Engineer: A phenylalanine sits on a helix at the site we are looking at, on a response regulatory domain-containing protein from unclassified Acidobacteriota. The binder is a nanobody.

The target sequence is: MDKKLPVLVVDDEESLLQVIREALEGYGYRVDTATNCRDALSQIRHTPYEMVILDLLLPDMNGFVLSQEIGRIRPRLKERILFISAVLFGQTTVDHLNAMGAGFLSKPFETTSLVQAVNRISGLTPTA

The starting nanobody is: EVQLVESGGGLVQAGGSLRLSCVASGIIIGDHILAWYRQPPGNERDWVATIVEGLTFYADSVKGRFTVSRDNAKNTLYLQMNSLEPEDTATYYCWDFFDNIWGQGTLVTVSS

The two are predicted to dock like this:
């Protein structure tokens, strides 16, 4: 029986990574984490991921650039990136981020909203 | 039709300055995420700087020397390049994240 590929979460806030991991693992997802872009890219080169949750503000490059690099390395992932950010963007920017195929969640977000977004992107539904 | 046109490149001595321009048509640049990339001769494109709304981001190799900005009234993205070094020699491109559209590039050559 094939298992779904893991989810990668990229954010430099380790406490948030733990919260996200616990929420997603509670729904049966396998979760890897990265705290910077270089580590995230290294993991993406070695491991196929179902999707990526990506903070737009990272210490070594912005998440927009990282998303372009992910798409170069793993083309199937370019539309499976969920962006997250504490930055208050204008509505036009938010609309564009949501139209990028995977969506955007503004921090702070509820864990149920995160899980719902991940379920939609991964195509996972509860099954008997 | 979305178009991005870079200009302002040229030959400059090390330590000098240049300002690059990227004029956009078909979009309102204030609503988009824009970046500068550069392609050194014989190499791949490298990220240089990004602007989104009021936020700017820079590659480590250019921090403190380069400044990205935009003028929404002129629908133009700028890259102010100071303290230029020979390794800054490249064709510089502007890029629109949402449309995945590149300009044709403007060549910057920094002589020693």
């Amino acid at each position: 029986m094939d298992k779904k590929l893991p989810v990668l979460v990229v954010d430099d806030e380790e406490s948030l990574l733990q919260v996200i991991r616990e929420a997603l693992e509670g729904y049966g997802y396998r979760v890897d984490t990265a705290t910077n872009c270089r580590d995230a890219l290294s993991q993406i080169r070695h491991t196929p991921y179902e999707m990526v949750i990506l903070d737009l503000l990272l210490p070594d490059m912005n998440g927009f650039v990282l998303s372009q690099e992910i798409g170069r390395i793993r083309p199937r992932l370019k539309e499976r990136i969920l962006f997250i950010s504490a930055v208050l963007f204008g509505q036009t920017t938010v609309d564009h981020l949501n139209a990028m195929g995977a969506g955007f969640l503004s921090k702070p977000f509820e864990t149920t909203s995160l899980v719902q977004a991940v379920n939609r992107i991964s195509g996972l539904t509860p099954t008997a | 039709e979305v178009q991005l046109v870079e200009s302002g490149g040229g030959l400059v001595q090390a330590g000098g300055s240049l300002r690059l321009s990227c004029v956009a048509s078909g979009i309102i640049i204030g609503d988009h995420i824009l970046a500068w990339y550069r392609q050194p001769p014989g190499n791949e494109r490298d990220w240089v700087a990004t602007i989104v709304e009021g936020l700017t981001f820079y590659a480590d190799s250019v921090k403190g020397r380069f400044t990205v900005s935009r003028d929404n009234a002129k629908n133009t993205l700028y890259l102010q390049m100071n303290s230029l070094e020979p390794e800054d020699t490249a064709t510089y491109y502007c890029w629109d994240f949402f449309d995945n559209i590149w300009g044709q590039g403007t060549l910057v050559t920094v002589s020693s």

How do they meet?

Analyst: All the structures and binding effects here are computed by a prediction model, not measured in a laboratory. Numbering runs sequentially along each chain, without an antibody scheme.

That phenylalanine is the target's Phe64, touched by the binder's Ile33 in CDR1 and Phe97 in CDR3. CDR3 also lies against the target helix bearing His96 and Met100, while CDR2 meets the target's loops around Asn62 and Phe89. The best design so far is our baseline, beginning with this one.

Engineer: What does Thr50Gly+Phe57Ile do in CDR2?

Analyst: It is predicted to be damaging. In the baseline, binder Thr50 hydrogen-bonds to target Asn62, and binder Phe57 rests against target Leu57 and Asn62. The candidate cannot be placed reliably, so its contacts are unknown, and neither replacement can be blamed alone.

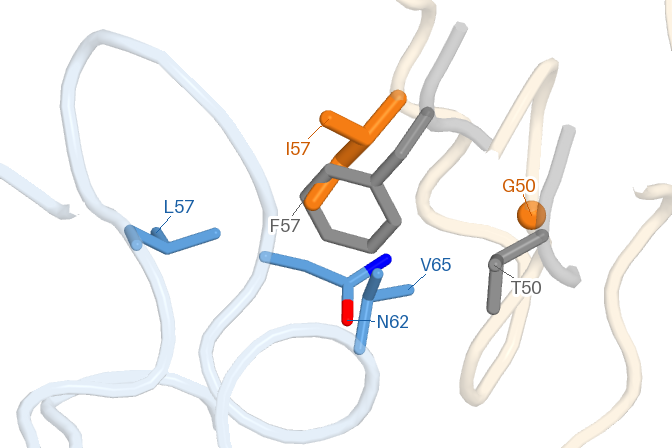
Thr50Gly+Phe57Ile, with old side chains in gray, new ones in orange, and target Leu57, Asn62 and Val65 in blue. Each close-up shows one of several predicted models, with close polar atoms joined by dashes; the text follows the consensus of the predictions, so the two can differ.

Engineer: And Asp31Glu, in CDR1?

Analyst: Predicted affinity is about the same. The longer acid still touches target Thr92, though a backbone hydrogen bond to target His96 disappears, suggesting that bond matters little. The baseline keeps aspartate.

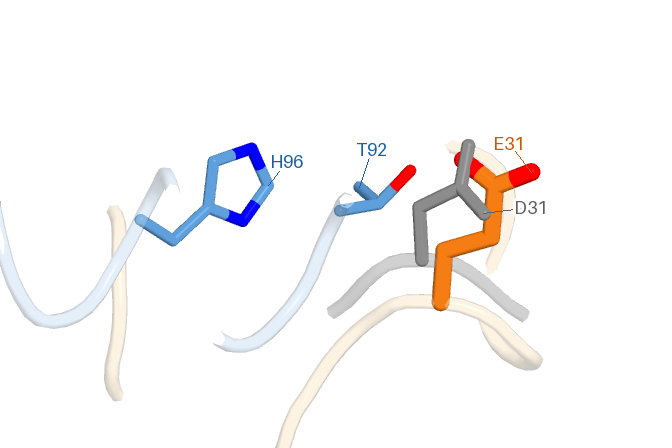
Asp31Glu beside target Thr92 and His96.

Engineer: How does Glu53Tyr+Phe57His fare?

Analyst: Predicted affinity decreases sharply. The binder's Glu53, in CDR2, lies against target Phe89 and hydrogen-bonds to Thr93 and the Gly90 backbone. Tyrosine may be unable to reproduce that arrangement, but position 57 changes too, and no trustworthy binding geometry emerges.

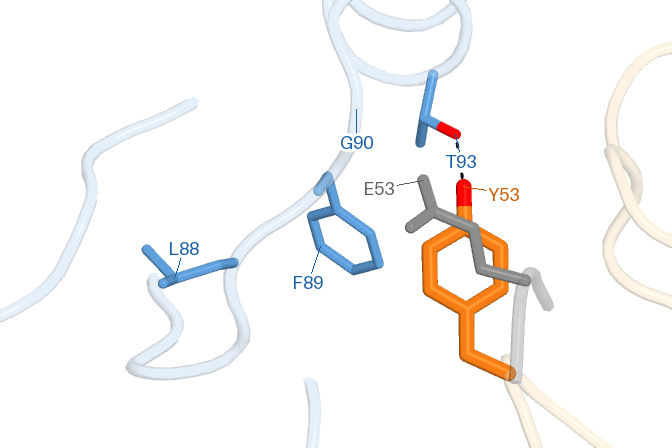
Glu53Tyr near target Phe89, Gly90 and Thr93.

Engineer: What about Phe57Pro?

Analyst: This replacement is predicted to be damaging, and the binder's placement becomes uncertain. Proline constrains the backbone and probably lacks the reach to cover target Leu57 and Asn62 as phenylalanine does.

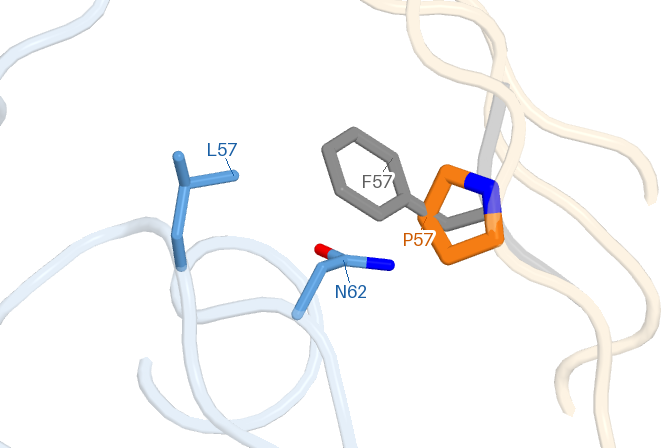
Phe57Pro with target Leu57 and Asn62.

Engineer: What happens with Phe97Trp in CDR3?

Analyst: Predicted affinity increases. Phenylalanine sits among target Phe64, Phe83 and Met100. Tryptophan keeps those neighbours, reaches target His96 and Leu97, and hydrogen-bonds to Ser67 and the Phe64 backbone. Its larger ring, with an NH donor, seems to suit a hydrophobic pocket that offers polar partners. Next door, binder Phe98 gains contact with target Ala99. This becomes the baseline.

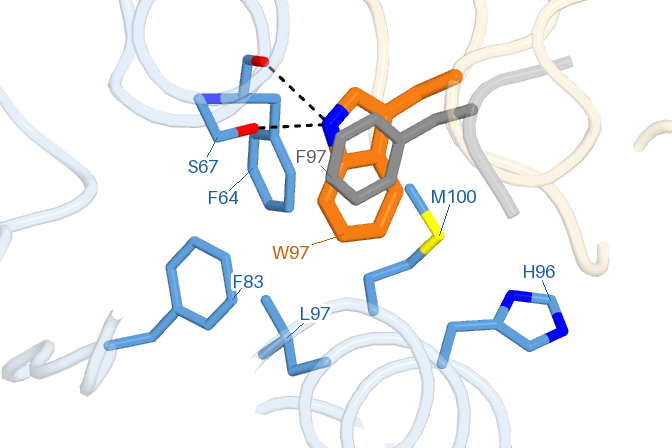
Phe97Trp among target Phe64, Ser67, Phe83, His96, Leu97 and Met100.

Engineer: And Phe57His+Phe98Asn?

Analyst: The pair is predicted to be severely damaging. Binder Phe98 normally covers target His96, Ala99 and Met100, while binder Phe57 covers target Leu57 and Asn62. Making both more polar plausibly weakens their packing, but the modelled arrangement is too uncertain to show it.

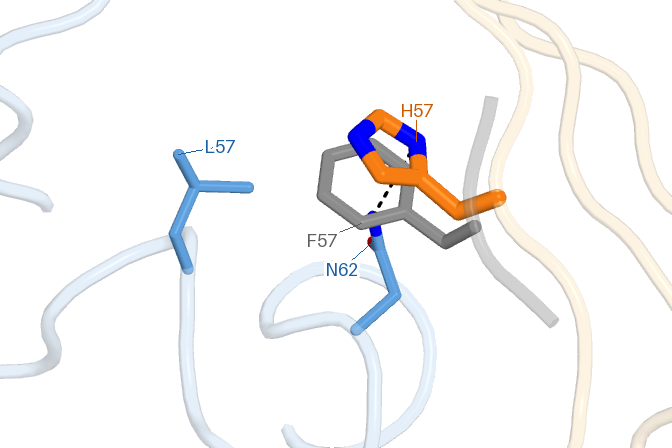
Phe57His beside target Leu57 and Asn62.

Engineer: What does Glu53Asn give?

Analyst: A large decrease in predicted affinity, with no dependable placement. Asparagine is shorter than glutamate and uncharged, so it may fail to lie along target Phe89 while reaching Gly90 and Thr93. Here the loss traces to position 53 alone.

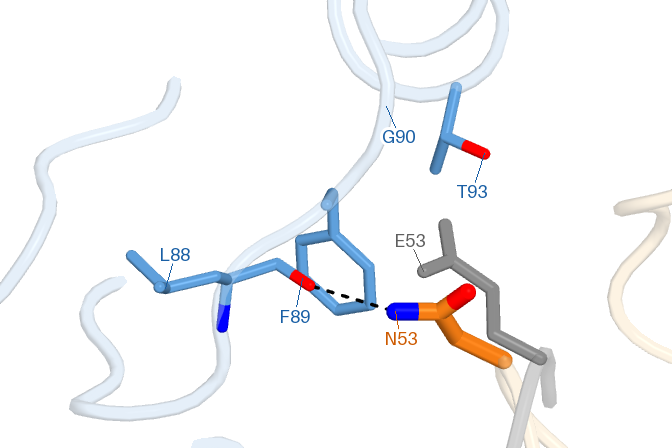
Glu53Asn near target Phe89, Gly90 and Thr93.

Engineer: How about Ile33Ala?

Analyst: Predicted affinity decreases. Alanine still touches target Phe64, but binder His32 and Trp97 lose target His96, and binder Val52 loses target Phe89. Although binder Phe98 picks up target Thr93, the smaller side chain appears to support its surroundings less well.

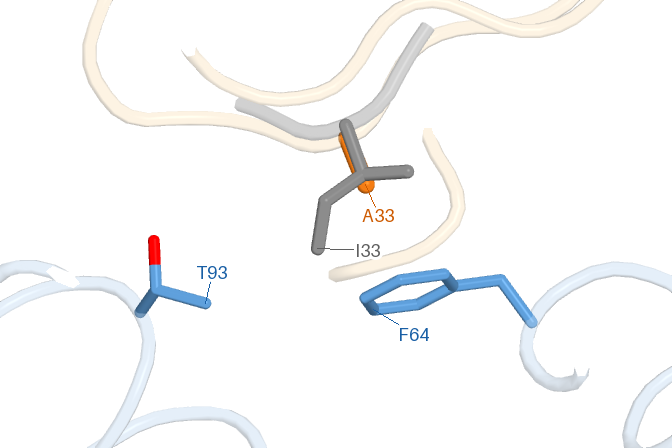
Ile33Ala with target Phe64 and Thr93.

Engineer: And Trp97Leu?

Analyst: It is predicted to be damaging. Of tryptophan's target partners, leucine retains only Phe64 and Met100, and the pocket's hydrogen bonds vanish. Binder Asp31 regains a backbone hydrogen bond to target His96, apparently too little compensation for an underfilled pocket.

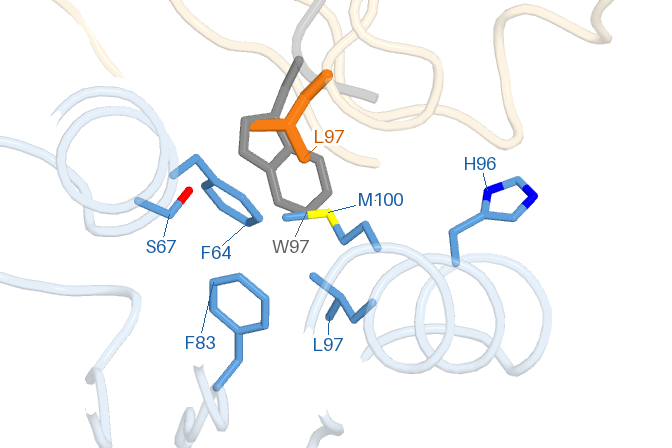
Trp97Leu among target Phe64, Ser67, Phe83 and Met100.

Engineer: What is the effect of Phe57Glu?

Analyst: Predicted affinity decreases steeply. A carboxylate may be costly to bury where the ring meets target Leu57 and Asn62. That is chemical inference, since the candidate has no convincing bound arrangement.

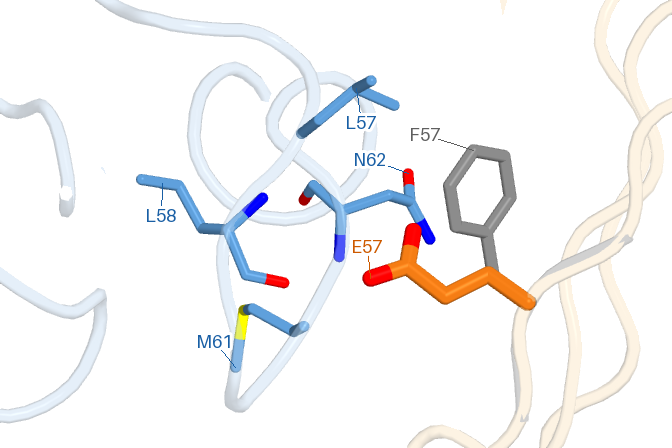
Phe57Glu laid onto the earlier design's pose, near target Leu57, Met61 and Asn62.

Engineer: What about Val52Gln in CDR2?

Analyst: This is predicted to be strongly damaging. In the baseline, valine touches both target Phe64 and Phe89, whereas glutamine keeps only Phe64. Binder Thr50 also loses its hydrogen bond to target Asn62, and binder His32 and Phe98 give up contacts. A longer, polar side chain seems a poor fit between those rings.

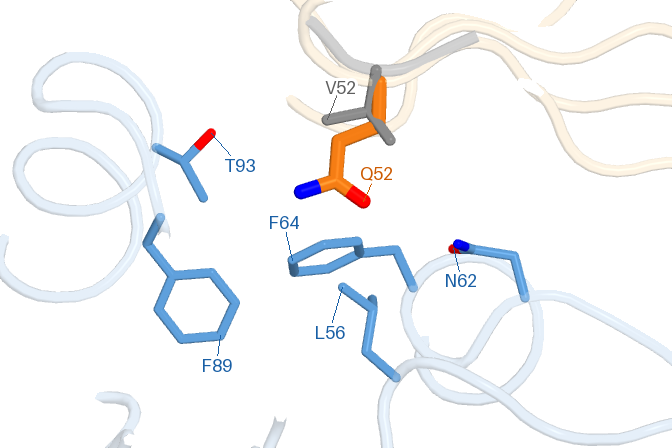
Val52Gln near target Asn62, Phe64 and Phe89.

Engineer: And Phe98Tyr?

Analyst: It is predicted to be tolerated, with no clear gain. Either ring covers target His96, Ala99 and Met100, and the added hydroxyl finds no hydrogen-bond partner on the target. Phenylalanine stays.

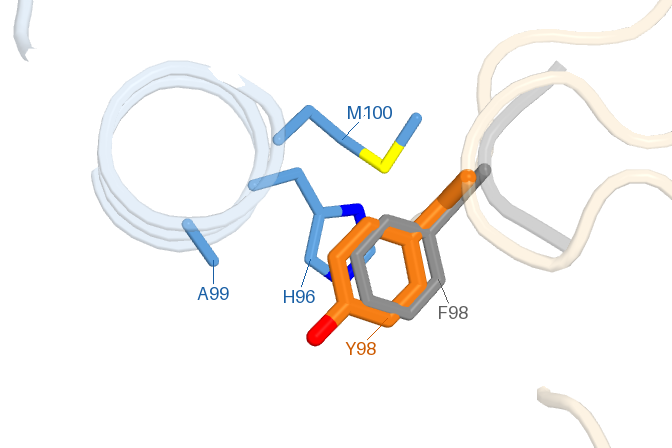
Phe98Tyr against target His96, Ala99 and Met100.

Engineer: How does Phe57Met fare?

Analyst: It is predicted to be advantageous and joins the baseline. Methionine keeps target Asn62 and trades Leu57 for Phe64, while binder Leu55 lets go of target Val87. A flexible, unbranched hydrophobic chain may settle into this surface more easily than a rigid ring.

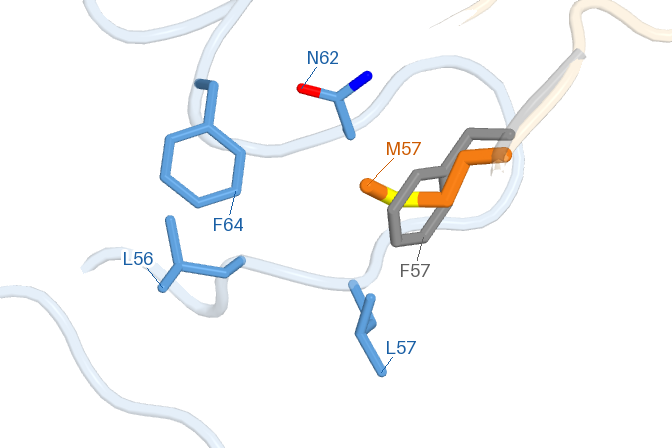
Phe57Met with target Leu57, Asn62 and Phe64.

Engineer: What does Asp31Gly do?

Analyst: Predicted affinity decreases. Glycine forms a backbone hydrogen bond to target His96 but loses aspartate's contact with Thr92, while binder Met57 gains target Leu57. The missing side chain or a looser CDR1 could account for the cost.

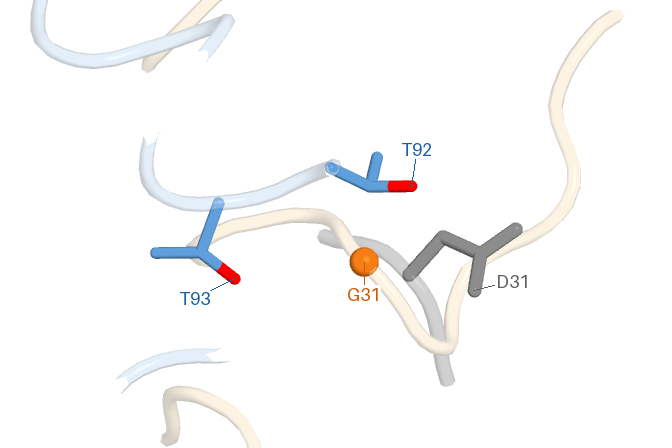
Asp31Gly beside target Thr92 and Thr93.

Engineer: And Ile33Val+Asn100Asp?

Analyst: Predicted affinity increases, and both replacements are carried forward. Valine touches target Phe64 as isoleucine does, and binder position 100, in CDR3, only grazes target Gln68 before and after. The contacts do not explain the gain, and neither replacement can claim it alone.

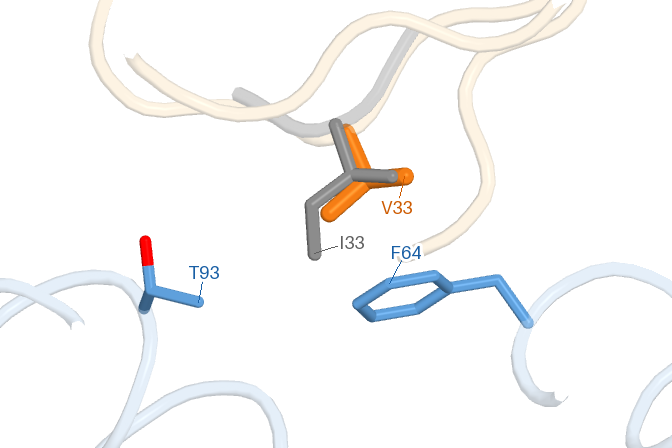
Ile33Val with target Phe64 and Thr93.

Engineer: What about Thr50His+Glu53Asp?

Analyst: Together they are predicted to be highly damaging. Histidine keeps the hydrogen bond to target Asn62 and adds contact with Phe64 and Val65. Aspartate keeps the bonds to target Gly90 and Thr93 but loses Phe89. Crowding at position 50 or shorter reach at 53 could be responsible, even with the hydrogen bonds intact.

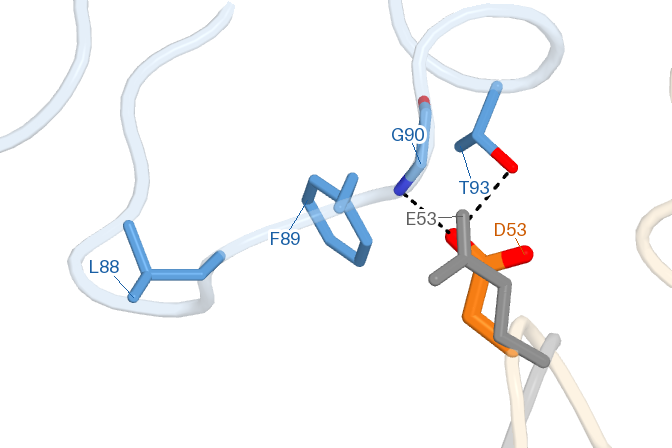
Glu53Asp near target Phe89, Gly90 and Thr93.

Engineer: How does Asp31Tyr+Thr50Ser compare?

Analyst: Predicted affinity decreases greatly. Tyrosine still touches target Thr92, and serine hydrogen-bonds to target Asn62 without threonine's packing against it. The lost methyl group may matter, but its effect cannot be separated from that of the bulky tyrosine.

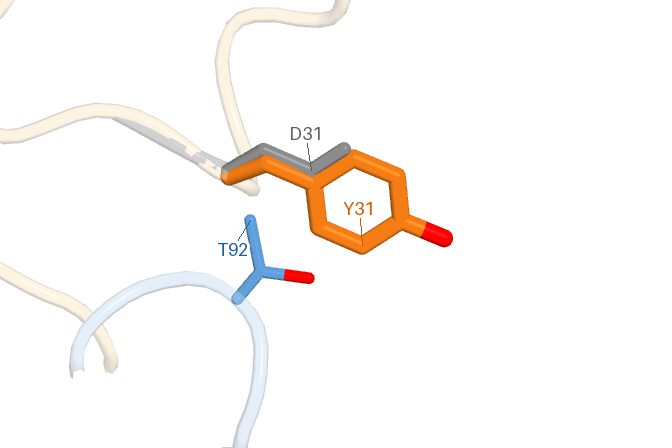
Asp31Tyr beside target Thr92.

Engineer: And Asp31Leu+Phe98Tyr?

Analyst: This candidate is predicted to be tolerated, leaving the baseline as it is. Leucine maintains contact with target Thr92, while tyrosine keeps target His96 and Met100 but not Ala99. The charge at binder position 31 therefore looks dispensable.

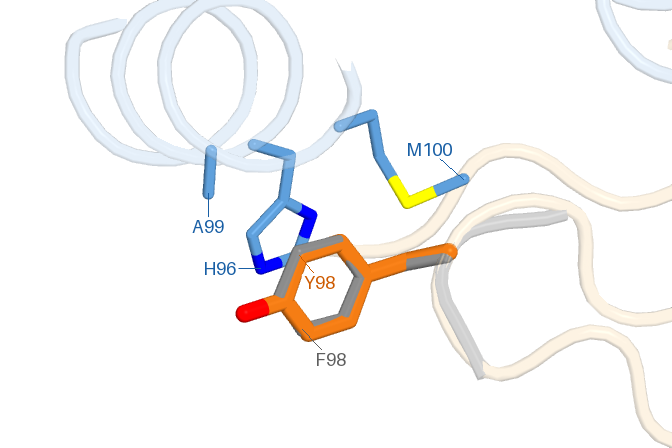
Phe98Tyr near target His96, Ala99 and Met100.

Engineer: What happens with Val52Trp?

Analyst: It is predicted to be severely damaging. Like glutamine, tryptophan keeps target Phe64 and loses Phe89. Binder Trp97 loses its hydrogen bond to the target's Phe64 backbone, and binder His32 loses target His96. New contacts form around target Thr92 and Thr93, suggesting that the bulk shifts the interface out of position.

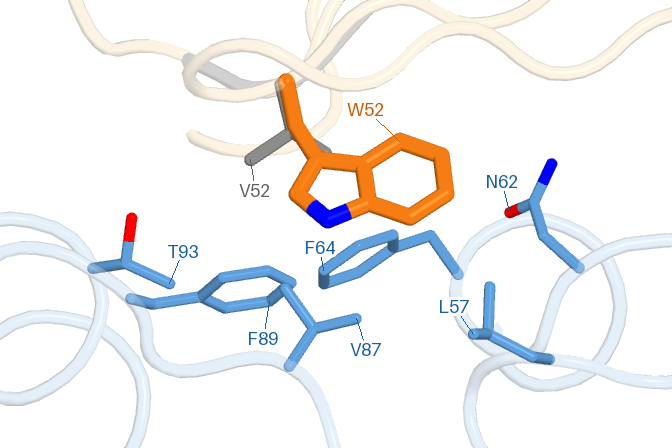
Val52Trp among target Asn62, Phe64, Val87 and Phe89.

Engineer: Which design comes out best overall?

Analyst: The one carrying Ile33Val+Phe57Met+Phe97Trp+Asn100Asp. Its predicted affinity is far above the starting design's, and its interface is modelled with confidence.

Its sequence is: EVQLVESGGGLVQAGGSLRLSCVASGIIIGDHVLAWYRQPPGNERDWVATIVEGLTMYADSVKGRFTVSRDNAKNTLYLQMNSLEPEDTATYYCWDWFDDIWGQGTLVTVSS

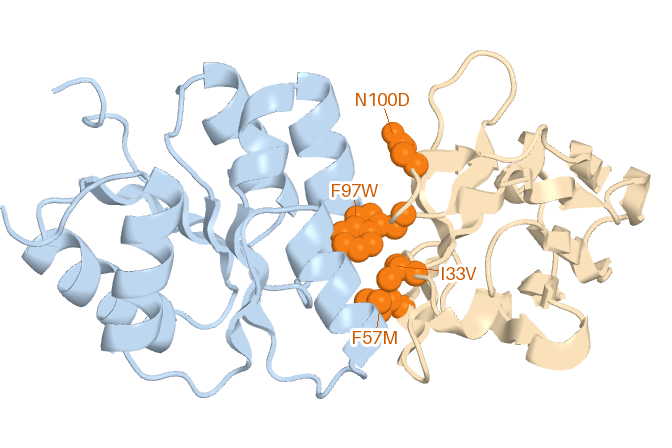
The final complex, with the target in pale blue, the binder in pale orange and the side chains that differ from the start as orange spheres.

Engineer: So what does this target want from a binder?

Analyst: The predictions favor well-fitted hydrophobic side chains around target Phe64, supported by hydrogen bonds. In the binder's CDR3, that means tryptophan at 97 to fill the pocket and bond within it, with phenylalanine or tyrosine at 98 against the neighbouring helix.

In CDR2 they favor compact valine at 52, glutamate at 53 for the target's Phe89 loop, and methionine at 57, which touches only target Asn62 in the final model. Binder Thr50 also holds Asn62, though it is never varied alone. In CDR1, valine at 33 is favored when paired with aspartate at binder position 100, while 31 accepts aspartate, glutamate or leucine. The binder's unvaried Tyr37, Trp47 and Trp95 cover target Met61, Val65 and Gln68.

The predictions disfavor shrinking binder position 97 to leucine, 33 to alanine or 31 to glycine, and putting proline at 57. The heaviest predicted penalties from single replacements come from enlarging 52, swapping 53 for asparagine, or placing a negative charge at 57.